# Editing a nanobody against a Kineococcus Suppressor of fused-like protein

The target is a Suppressor of fused-like domain-containing protein from Kineococcus, possibly a single domain of it.

Target sequence: MSSEAPPPTDAEVRMARFVGEQLVPDGRPEIEEHLNRDGTRSLDVLTARDAPAAGFTSVSTLTLHRAPNRVDGSDVRVELVTVLGGVEPRLATGLLVASAFAAVGEAWPLRPGTVFPGVVADLLGGRTEHLLLTAPGTFPRLARYRLEADEFQGGTEVRWLQAVPLHEGERRFLLDRGLDALETRLAEAEVEFHDVGRDPLPL

The site is mostly loops. It includes the stretch from Pro52 to the strand residue Phe56, nearby Val83, Gly85 and Gly86, and an acidic, partly aromatic segment from Glu190 to Arg198. The binder is a 117-residue nanobody that approaches mainly through CDR2 and CDR3, numbered sequentially rather than by an antibody scheme.

Starting design: QVQLVESGGGLVQAGGSLRLSCAASGITVSKSSMAWYRQDPGKQRALVARIFSSGSTNYDDSVKGRFTISRDNAKNTVHLQMNSLKPEDTAVYYCNAFKIIKLGEYWGQGTQVTVSS

Backbone model:
């Protein structure tokens, strides 16, 4: 028998509507439930095709916040978002889903600077190999959201982290020089982070 | 100031070919998502072809196999090679540049393509 997730609360429905408005203000996103491999965990995911422009896919998790996320002794509730160009929508969705389930299953702390090793190479075959979590620069209103209290929980702050494809050399630079240094170099070069096939930053 | 200037449009018989060019200034085509869109009278602009900074491409199904998007990084130009043209390819074609950082989008003035039967 498969695990059954609770239905969304009214607060979660309002949050999902807000996410849709940020990702695809003039369109209709798709929301689907995804199960992990053994069916014991569930994740609701919003997929926006042709967003922010034709040929791109934007994807956000909607129920990852239900899992605890311990960062330096505090419980910081998060969701993930990504934007990919020229990738089949199902593959873009699958990349974010696989990353979220891996993190929950291994209890990885999710914060800016977290890396999912190898997931881009394994799932998409792109020249970039990894995913990096960073602040949601493409969707700045997702930086934080107040999930209102309901009859089952007392309210919490949810923060989005944006997942971007990363080269191995950039991962090494991150480990050596830190996230701020890497983000400065990426911004200066105007890196097209949606592109899994992009050239590596010359470091 | 970003400026995109299209050229190469015109009148051509069905089955013929045209090559559209987009000269860019104020933006580097090799570091941008460049595209060609078309607009039919009374309709919204629709994607025809996109080339990403990596060189990967994406085409509308109606033009796959007939049109090729390419770029010349040294000249900072983007091209659309249009082969086996049909009357339904008649439209105004626009060059588009998109930078996902800051969601910057830029358009040319458009060039008319007319395919006679």
């Amino acid at each position: 028998m498969s695990s059954e997730a609770p239905p969304p609360t009214d607060a979660e429905v309002r949050m999902a509507r807000f996410v849709g408005e940020q990702l695809v203000p003039d369109g209709r996103p798709e929301i689907e439930e995804h199960l992990n491999r053994d069916g014991t965990r569930s994740l609701d995911v919003l997929t926006a095709r042709d967003a922010p422009a034709a040929g791109f896919t934007s994807v956000s998790t909607l129920t990852l916040h239900r899992a605890p996320n311990r960062v330096d002794g505090s419980d910081v509730r998060v969701e993930l978002v990504t934007v990919l160009g020229g990738v089949e929508p199902r593959l873009a969705t699958g990349l974010l889903v696989a990353s979220a389930f891996a993190a929950v299953g291994e209890a990885w702390p999710l914060r800016p600077g977290t890396v999912f090793p190898g997931v881009v190479a394994d799932l998409l075959g792109g020249r970039t190999e990894h995913l990096l979590l960073t602040a949601p620069g493409t969707f700045p209103r997702l930086a934080r959201y107040r999930l209102e209290a309901d009859e089952f929980q007392g309210g919490t702050e949810v923060r989005w982290l944006q997942a971007v494809p990363l080269h191995e050399g950039e991962r090494r630079f991150l480990l050596d020089r830190g996230l701020d240094a890497l983000e400065t170099r990426l911004a200066e070069a105007e890196v097209e982070f949606h592109d899994v096939g992009r050239d590596p930053l010359p470091l | 100031q970003v400026q995109l200037v299209e050229s190469g449009g015109g009148l051509v018989q069905a089955g013929g070919s045209l090559r559209l060019s987009c000269a860019a200034s104020g933006i580097t085509v090799s570091k941008s998502s460049m595209a060609w869109y078309r607009q039919d009278p009374g309709k919204q602009r629709a994607l025809v072809a996109r080339i990403f900074s990596s060189g990967s491409t994406n085409y509308d199904d109606s033009v796959k196999g007939r049109f090729t998007i390419s770029r010349d990084n040294a000249k900072n130009t983007v091209h659309l090679q249009m082969n086996s043209l049909k009357p339904e390819d008649t439209a105004v074609y626009y060059c588009n540049a998109f930078k996902i950082i800051k969601l910057g989008e830029y358009w040319g003035q458009g060039t008319q393509v007319t395919v006679s039967s």

All structures and binding effects here are predicted by computation, not measured. Each mutant is compared with the parent sequence, the best design so far. Edited positions belong to the binder, and the residues they contact belong to the target.

## F98L and I101T

In CDR3, Phe98 rests against Pro52, Ala53 and Phe56, and Ile101 against Glu190 and Phe193. With both edits, the modelled interaction is about unchanged. Leu98 keeps only Phe56, while Thr101 hydrogen-bonds to Glu192, so polar gains may offset lost packing. Neither edit is kept.

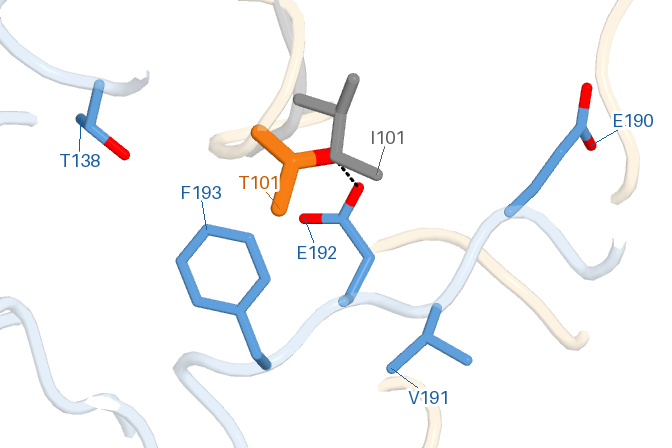
I101T beside target Glu192 and Phe193, with the old side chain gray, the new one orange and target residues blue. Each close-up shows one of several predicted models, with close polar atoms joined by dashes; the text counts only contacts that most of the models share.

## L103Y

Leu103, in CDR3, leans on Pro52. Tyrosine here leaves the modelled interaction much as it was. The ring finds no lasting partner, and binder Lys99 loses its salt bridge as Ile101 gains a backbone hydrogen bond to Glu192, perhaps an even trade. The parent sequence stays.

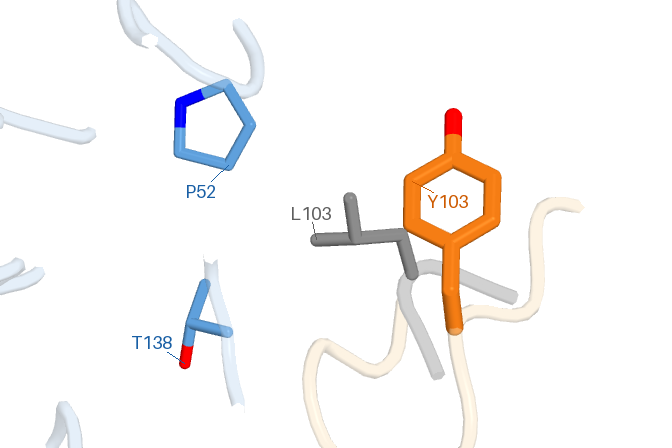
L103Y with target Pro52 and Thr138.

## F98N

This edit puts a small polar amide in place of the ring covering Pro52, Ala53 and Phe56. The modelled interaction gets weaker, and no reliable binding pose emerges. This nonpolar patch probably needs a hydrophobic partner.

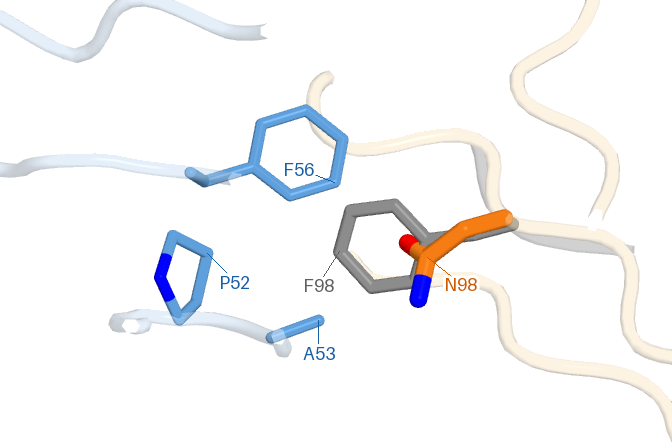
F98N with target Pro52, Ala53 and Phe56.

## K99R

Lys99, in CDR3, forms a salt bridge with Glu192. Arginine preserves the charge, yet the modelled interaction weakens. The binder's placement becomes uncertain, so a poor fit for the broader guanidinium group is only a guess.

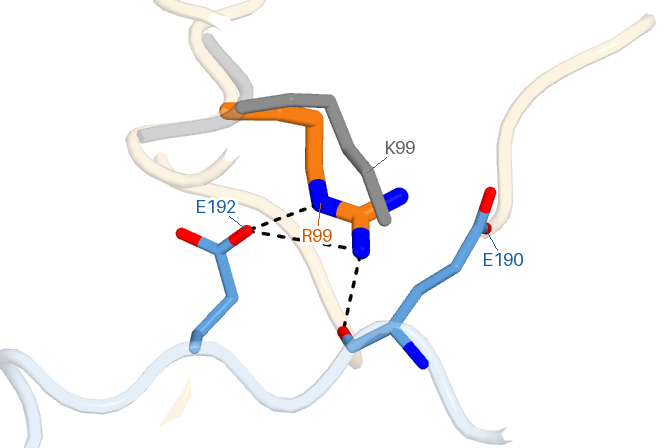
K99R near target Glu190 and Glu192.

## K99S and I101R

Lys99 pairs with Glu192, and Ile101 touches Glu190 and Phe193. Together the edits give a weaker modelled interaction, with no dependable pose. Losing the salt bridge or crowding position 101 could each be responsible.

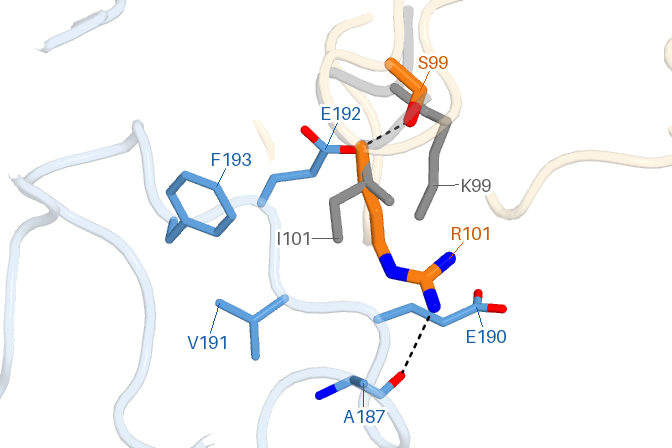
K99S and I101R near target Glu190, Glu192 and Phe193.

## S54R

Ser54, in CDR2, hydrogen-bonds to Asp195 through both backbone and hydroxyl, and sits against Gly197. The modelled interaction gets weaker with arginine. No trustworthy pose remains to inspect, but the long side chain may not suit this close approach, despite the neighboring acid.

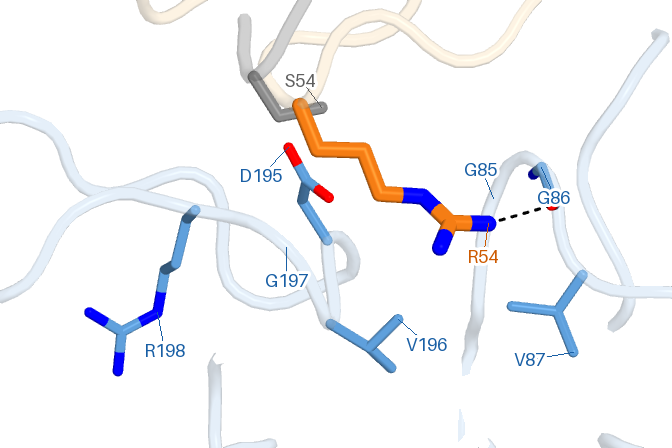
S54R near target Asp195, Gly197 and Arg198.

## I101K

Lysine replaces the isoleucine lying against Glu190 and Phe193. The result is a weaker modelled interaction and an uncertain pose. Nearby glutamates evidently do not guarantee a benefit from positive charge.

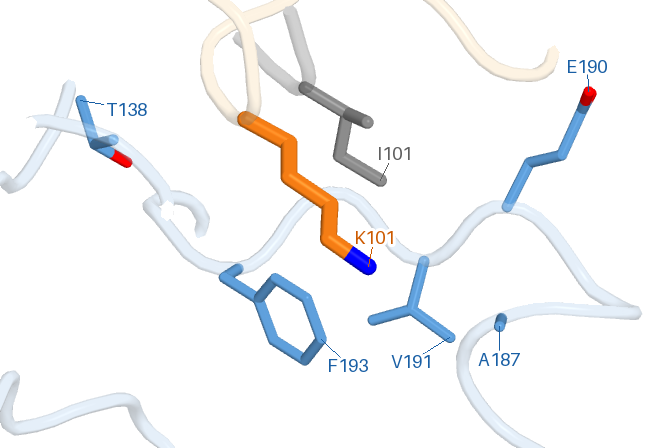
I101K near target Glu190 and Phe193.

## S33F and S53G

Ser33, in CDR1, grazes Phe56, while Ser53, in CDR2, hydrogen-bonds to Asp195. The modelled interaction holds about level. Phe33 contacts Phe56, Glu192 and Asp195, and Gly53 bonds to Asp195 through its backbone, but binder Ser54 loses its bonds there. Gains and losses seem to cancel, and the pair is dropped.

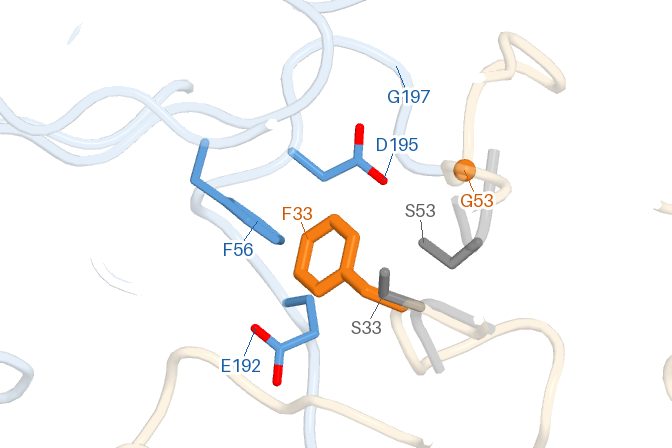
S33F and S53G with target Phe56, Glu192 and Asp195.

## S54G and I101G

These edits remove the side chains of Ser54, which meets Asp195 and Gly197, and Ile101, which meets Glu190 and Phe193. Little changes in the modelled interaction. Gly54 retains the backbone bond to Asp195, and Gly101 only brushes His194. Neither side chain appears essential at this stage, and the parent sequence stands.

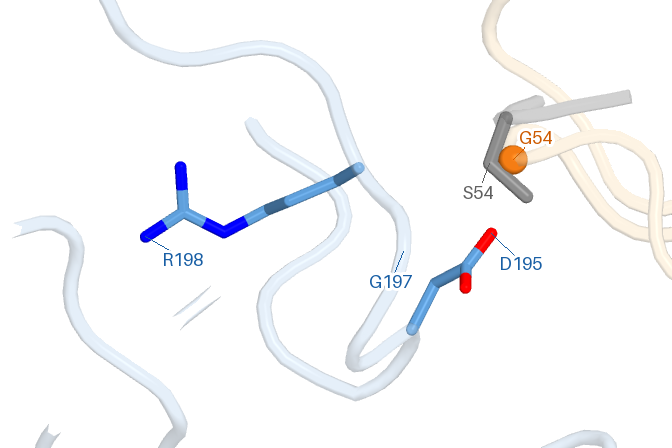
S54G beside target Asp195, Gly197 and Arg198.

## F52L and I101K

Phe52, in CDR2, lies across Phe56, Gly85, Gly86 and His194; Ile101 contacts Glu190 and Phe193. This mutant's modelled interaction roughly matches that of the parent sequence, which is retained. Leu52 touches Gly85, His194 and Asp195, while Lys101 skims Gly137. The contacts do not explain why I101K is tolerated here but not alone.

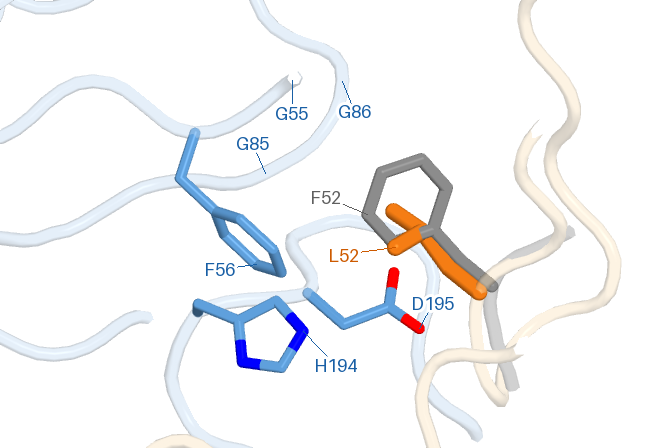
F52L with target Phe56, Gly85, His194 and Asp195.

## F52Y and F98L

One edit adds a hydroxyl to the ring over Phe56, Gly85, Gly86 and His194. The other shrinks the side chain on Pro52, Ala53 and Phe56. The modelled interaction gets stronger, and this mutant becomes the parent sequence.

Tyr52 hydrogen-bonds to the backbones of Gly55 and Gly86, and Leu98 stays on Phe56. Elsewhere, binder Lys31 bonds to the Ala189 backbone, and the Ile100 backbone reaches Thr138. Glycines leave their main chain accessible, which plausibly suits the hydroxyl, though this mutant alone cannot separate the edits.

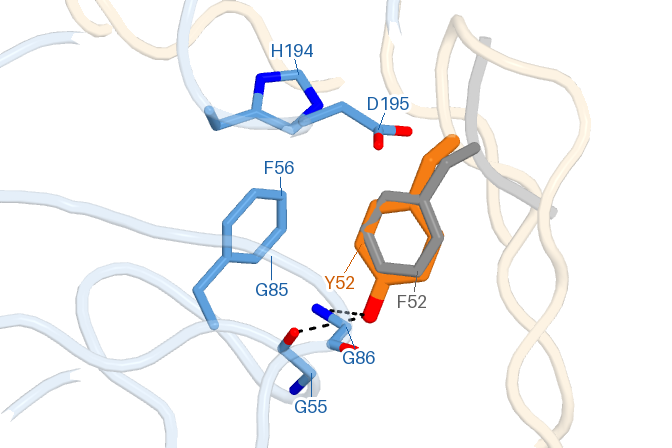
F52Y with target Gly55, Phe56, Gly85 and Gly86.

## I101T

In the new parent sequence, Ile101 touches Phe193 and shares a backbone hydrogen bond with Thr138. With threonine, the modelled interaction gets much stronger, and the edit is carried forward.

Thr101 keeps those contacts and adds hydrogen bonds to Glu192 and the Val191 backbone. Its methyl group and hydroxyl seem well matched to this mixed surface. The first mutant, which gained nothing, differs from this one only in lacking Tyr52, suggesting that the two hydroxyl-bearing residues cooperate.

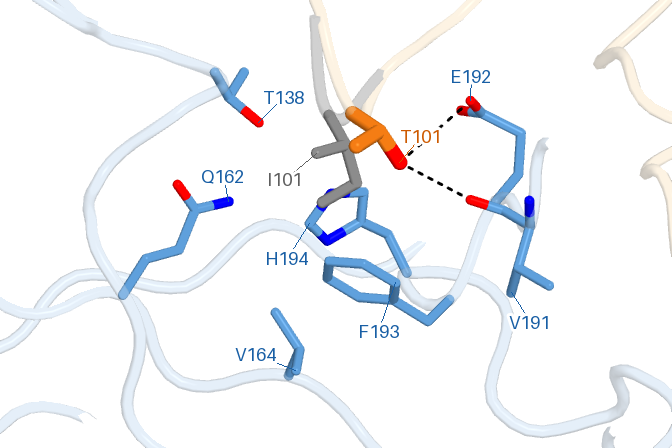
I101T with target Thr138, Val191, Glu192 and Phe193.

## Y52F and T101V

Tyr52 bonds to Gly55 and Gly86, and Thr101 to Thr138, Val191 and Glu192. Removing both hydroxyls makes the modelled interaction weaker. Phe52 loses its hydrogen bonds, and Val101 keeps only a backbone bond to Glu192 alongside its packing. Similar shapes apparently cannot replace the polar contacts, though each edit's share is unknown.

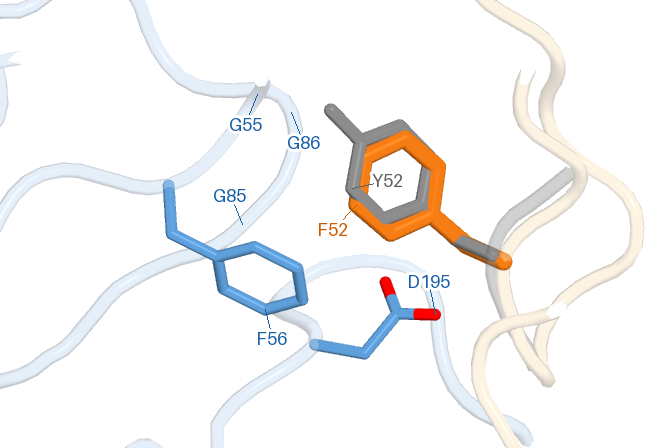
Y52F with target Gly55, Phe56 and Gly86.

## T101V and K102A

Thr101 bonds to Thr138, Val191 and Glu192, whereas its CDR3 neighbor Lys102 hardly reaches Gly137. The modelled interaction becomes much weaker. Val101 lies against Glu192 and Phe193 without hydrogen bonds, and Ala102 has no stable contact. The missing hydroxyl is a likely cause, but Lys102 may also support the loop.

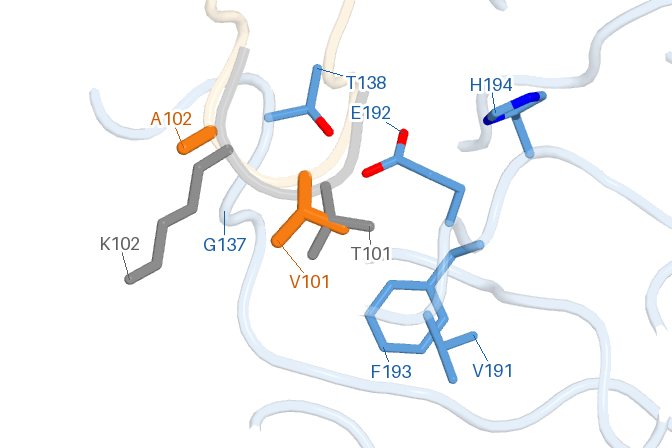
T101V and K102A near target Gly137, Thr138, Glu192 and Phe193.

## Y52F and L103G

Tyr52 bonds to the Gly55 and Gly86 backbones, and Leu103 rests on Pro52. Editing both weakens the modelled interaction sharply. Those bonds and the Pro52 contact disappear, as do the CDR3 backbone bonds to Thr138, although binder Lys99 gains a salt bridge with Glu190. Glycine may loosen CDR3, compounding the lost hydroxyl.

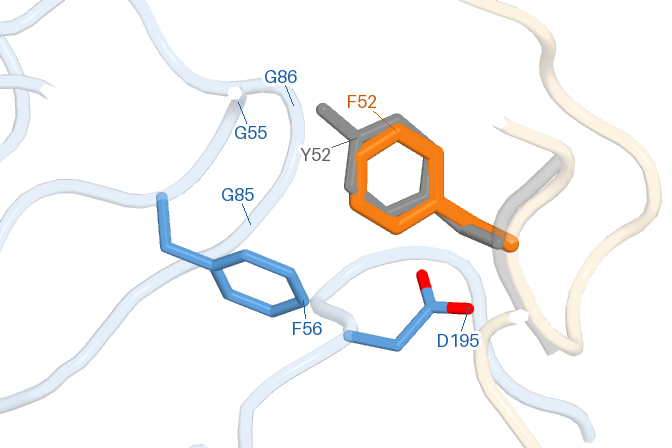
Y52F beside target Gly55, Gly85 and Gly86.

## S54V and I100V

Ser54 bonds to Asp195. Ile100, in CDR3, sits among Pro52, Phe56, Val83 and His194, with backbone bonds to Thr138 and Glu192. The modelled interaction gets far weaker. Val54 touches Asp195, Gly197 and Arg198 but forms no hydrogen bonds, while Val100 loses only Pro52. Suspicion falls on S54V, since even glycine kept a backbone bond to Asp195.

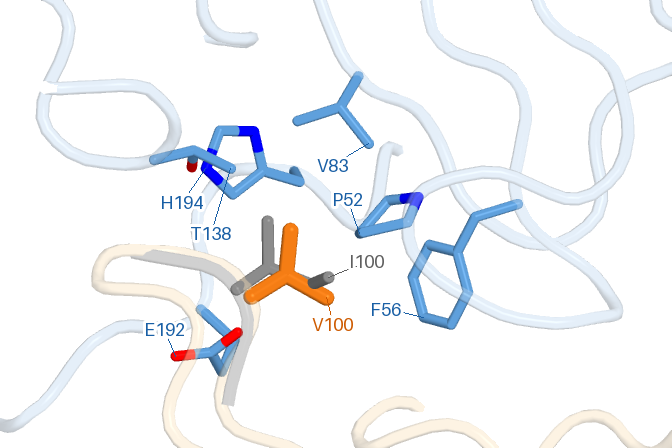
I100V with target Pro52, Phe56, Val83 and His194.

## N58L and I100V

Asn58, in CDR2, makes only glancing contact with Gly55, and Ile100 fills the space by Pro52, Phe56, Val83 and His194. The modelled interaction strengthens, and both edits are kept. Leu58 remains peripheral and Val100 again gives up Pro52, so the contacts do not explain the gain. Valine's tolerance here does point further to S54V in the previous mutant.

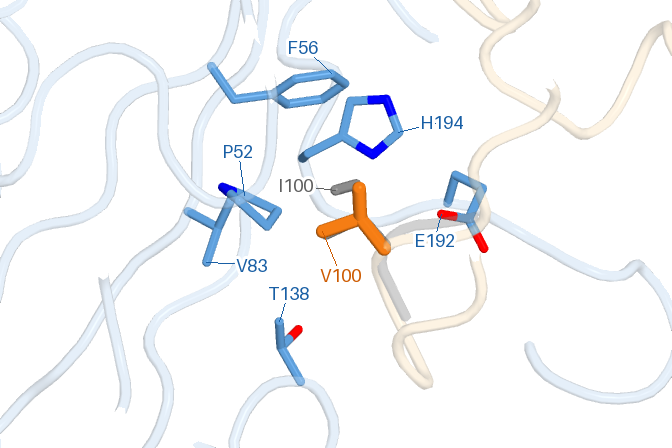
I100V among target Phe56, Val83, Thr138 and His194.

## The resulting design

The best design overall carries F52Y, N58L, F98L, I100V and I101T. Its modelled interaction is much stronger than the starting design's, and its interface is predicted with confidence.

Final design: QVQLVESGGGLVQAGGSLRLSCAASGITVSKSSMAWYRQDPGKQRALVARIYSSGSTLYDDSVKGRFTISRDNAKNTVHLQMNSLKPEDTAVYYCNALKVTKLGEYWGQGTQVTVSS

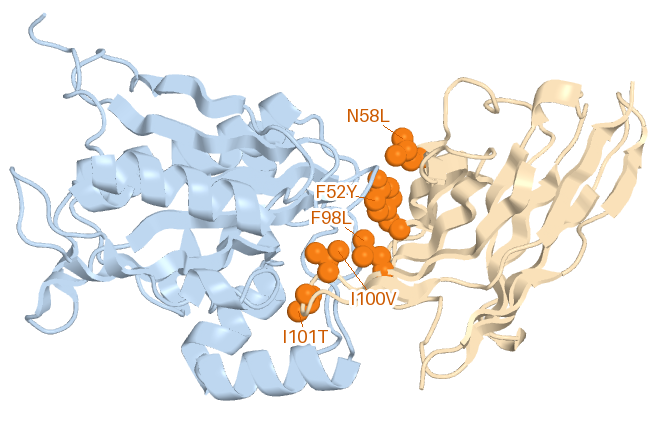
The final complex, with the target pale blue, the binder pale orange and side chains that differ from the start as orange spheres.

## What this target wants from a binder

The predictions favor hydrophobic packing around target Phe56, flanked by hydrogen bonds to exposed backbone. Binder position 52 is best served by tyrosine, reaching Gly55 and Gly86, together with threonine at 101, bonding along Val191 to Phe193. Position 98 suits a hydrophobe such as leucine, and position 100 valine or isoleucine, with the CDR3 backbone meeting Thr138 and Glu192.

Around this core, the models favor keeping serines 53 and 54 at Asp195, Lys99 at Glu192 and Leu103 on Pro52. Binder Lys31 pairs with Glu190, while Leu47 and Arg50 hold Ala54, though none of these three was varied.

The predictions disfavor asparagine at 98, arginine or probably valine at 54, and combinations that remove the hydroxyls at 52 or 101. Although the site is acidic, no newly introduced lysine or arginine strengthens the modelled interaction, so well-placed hydrogen bonds look more useful than extra positive charge.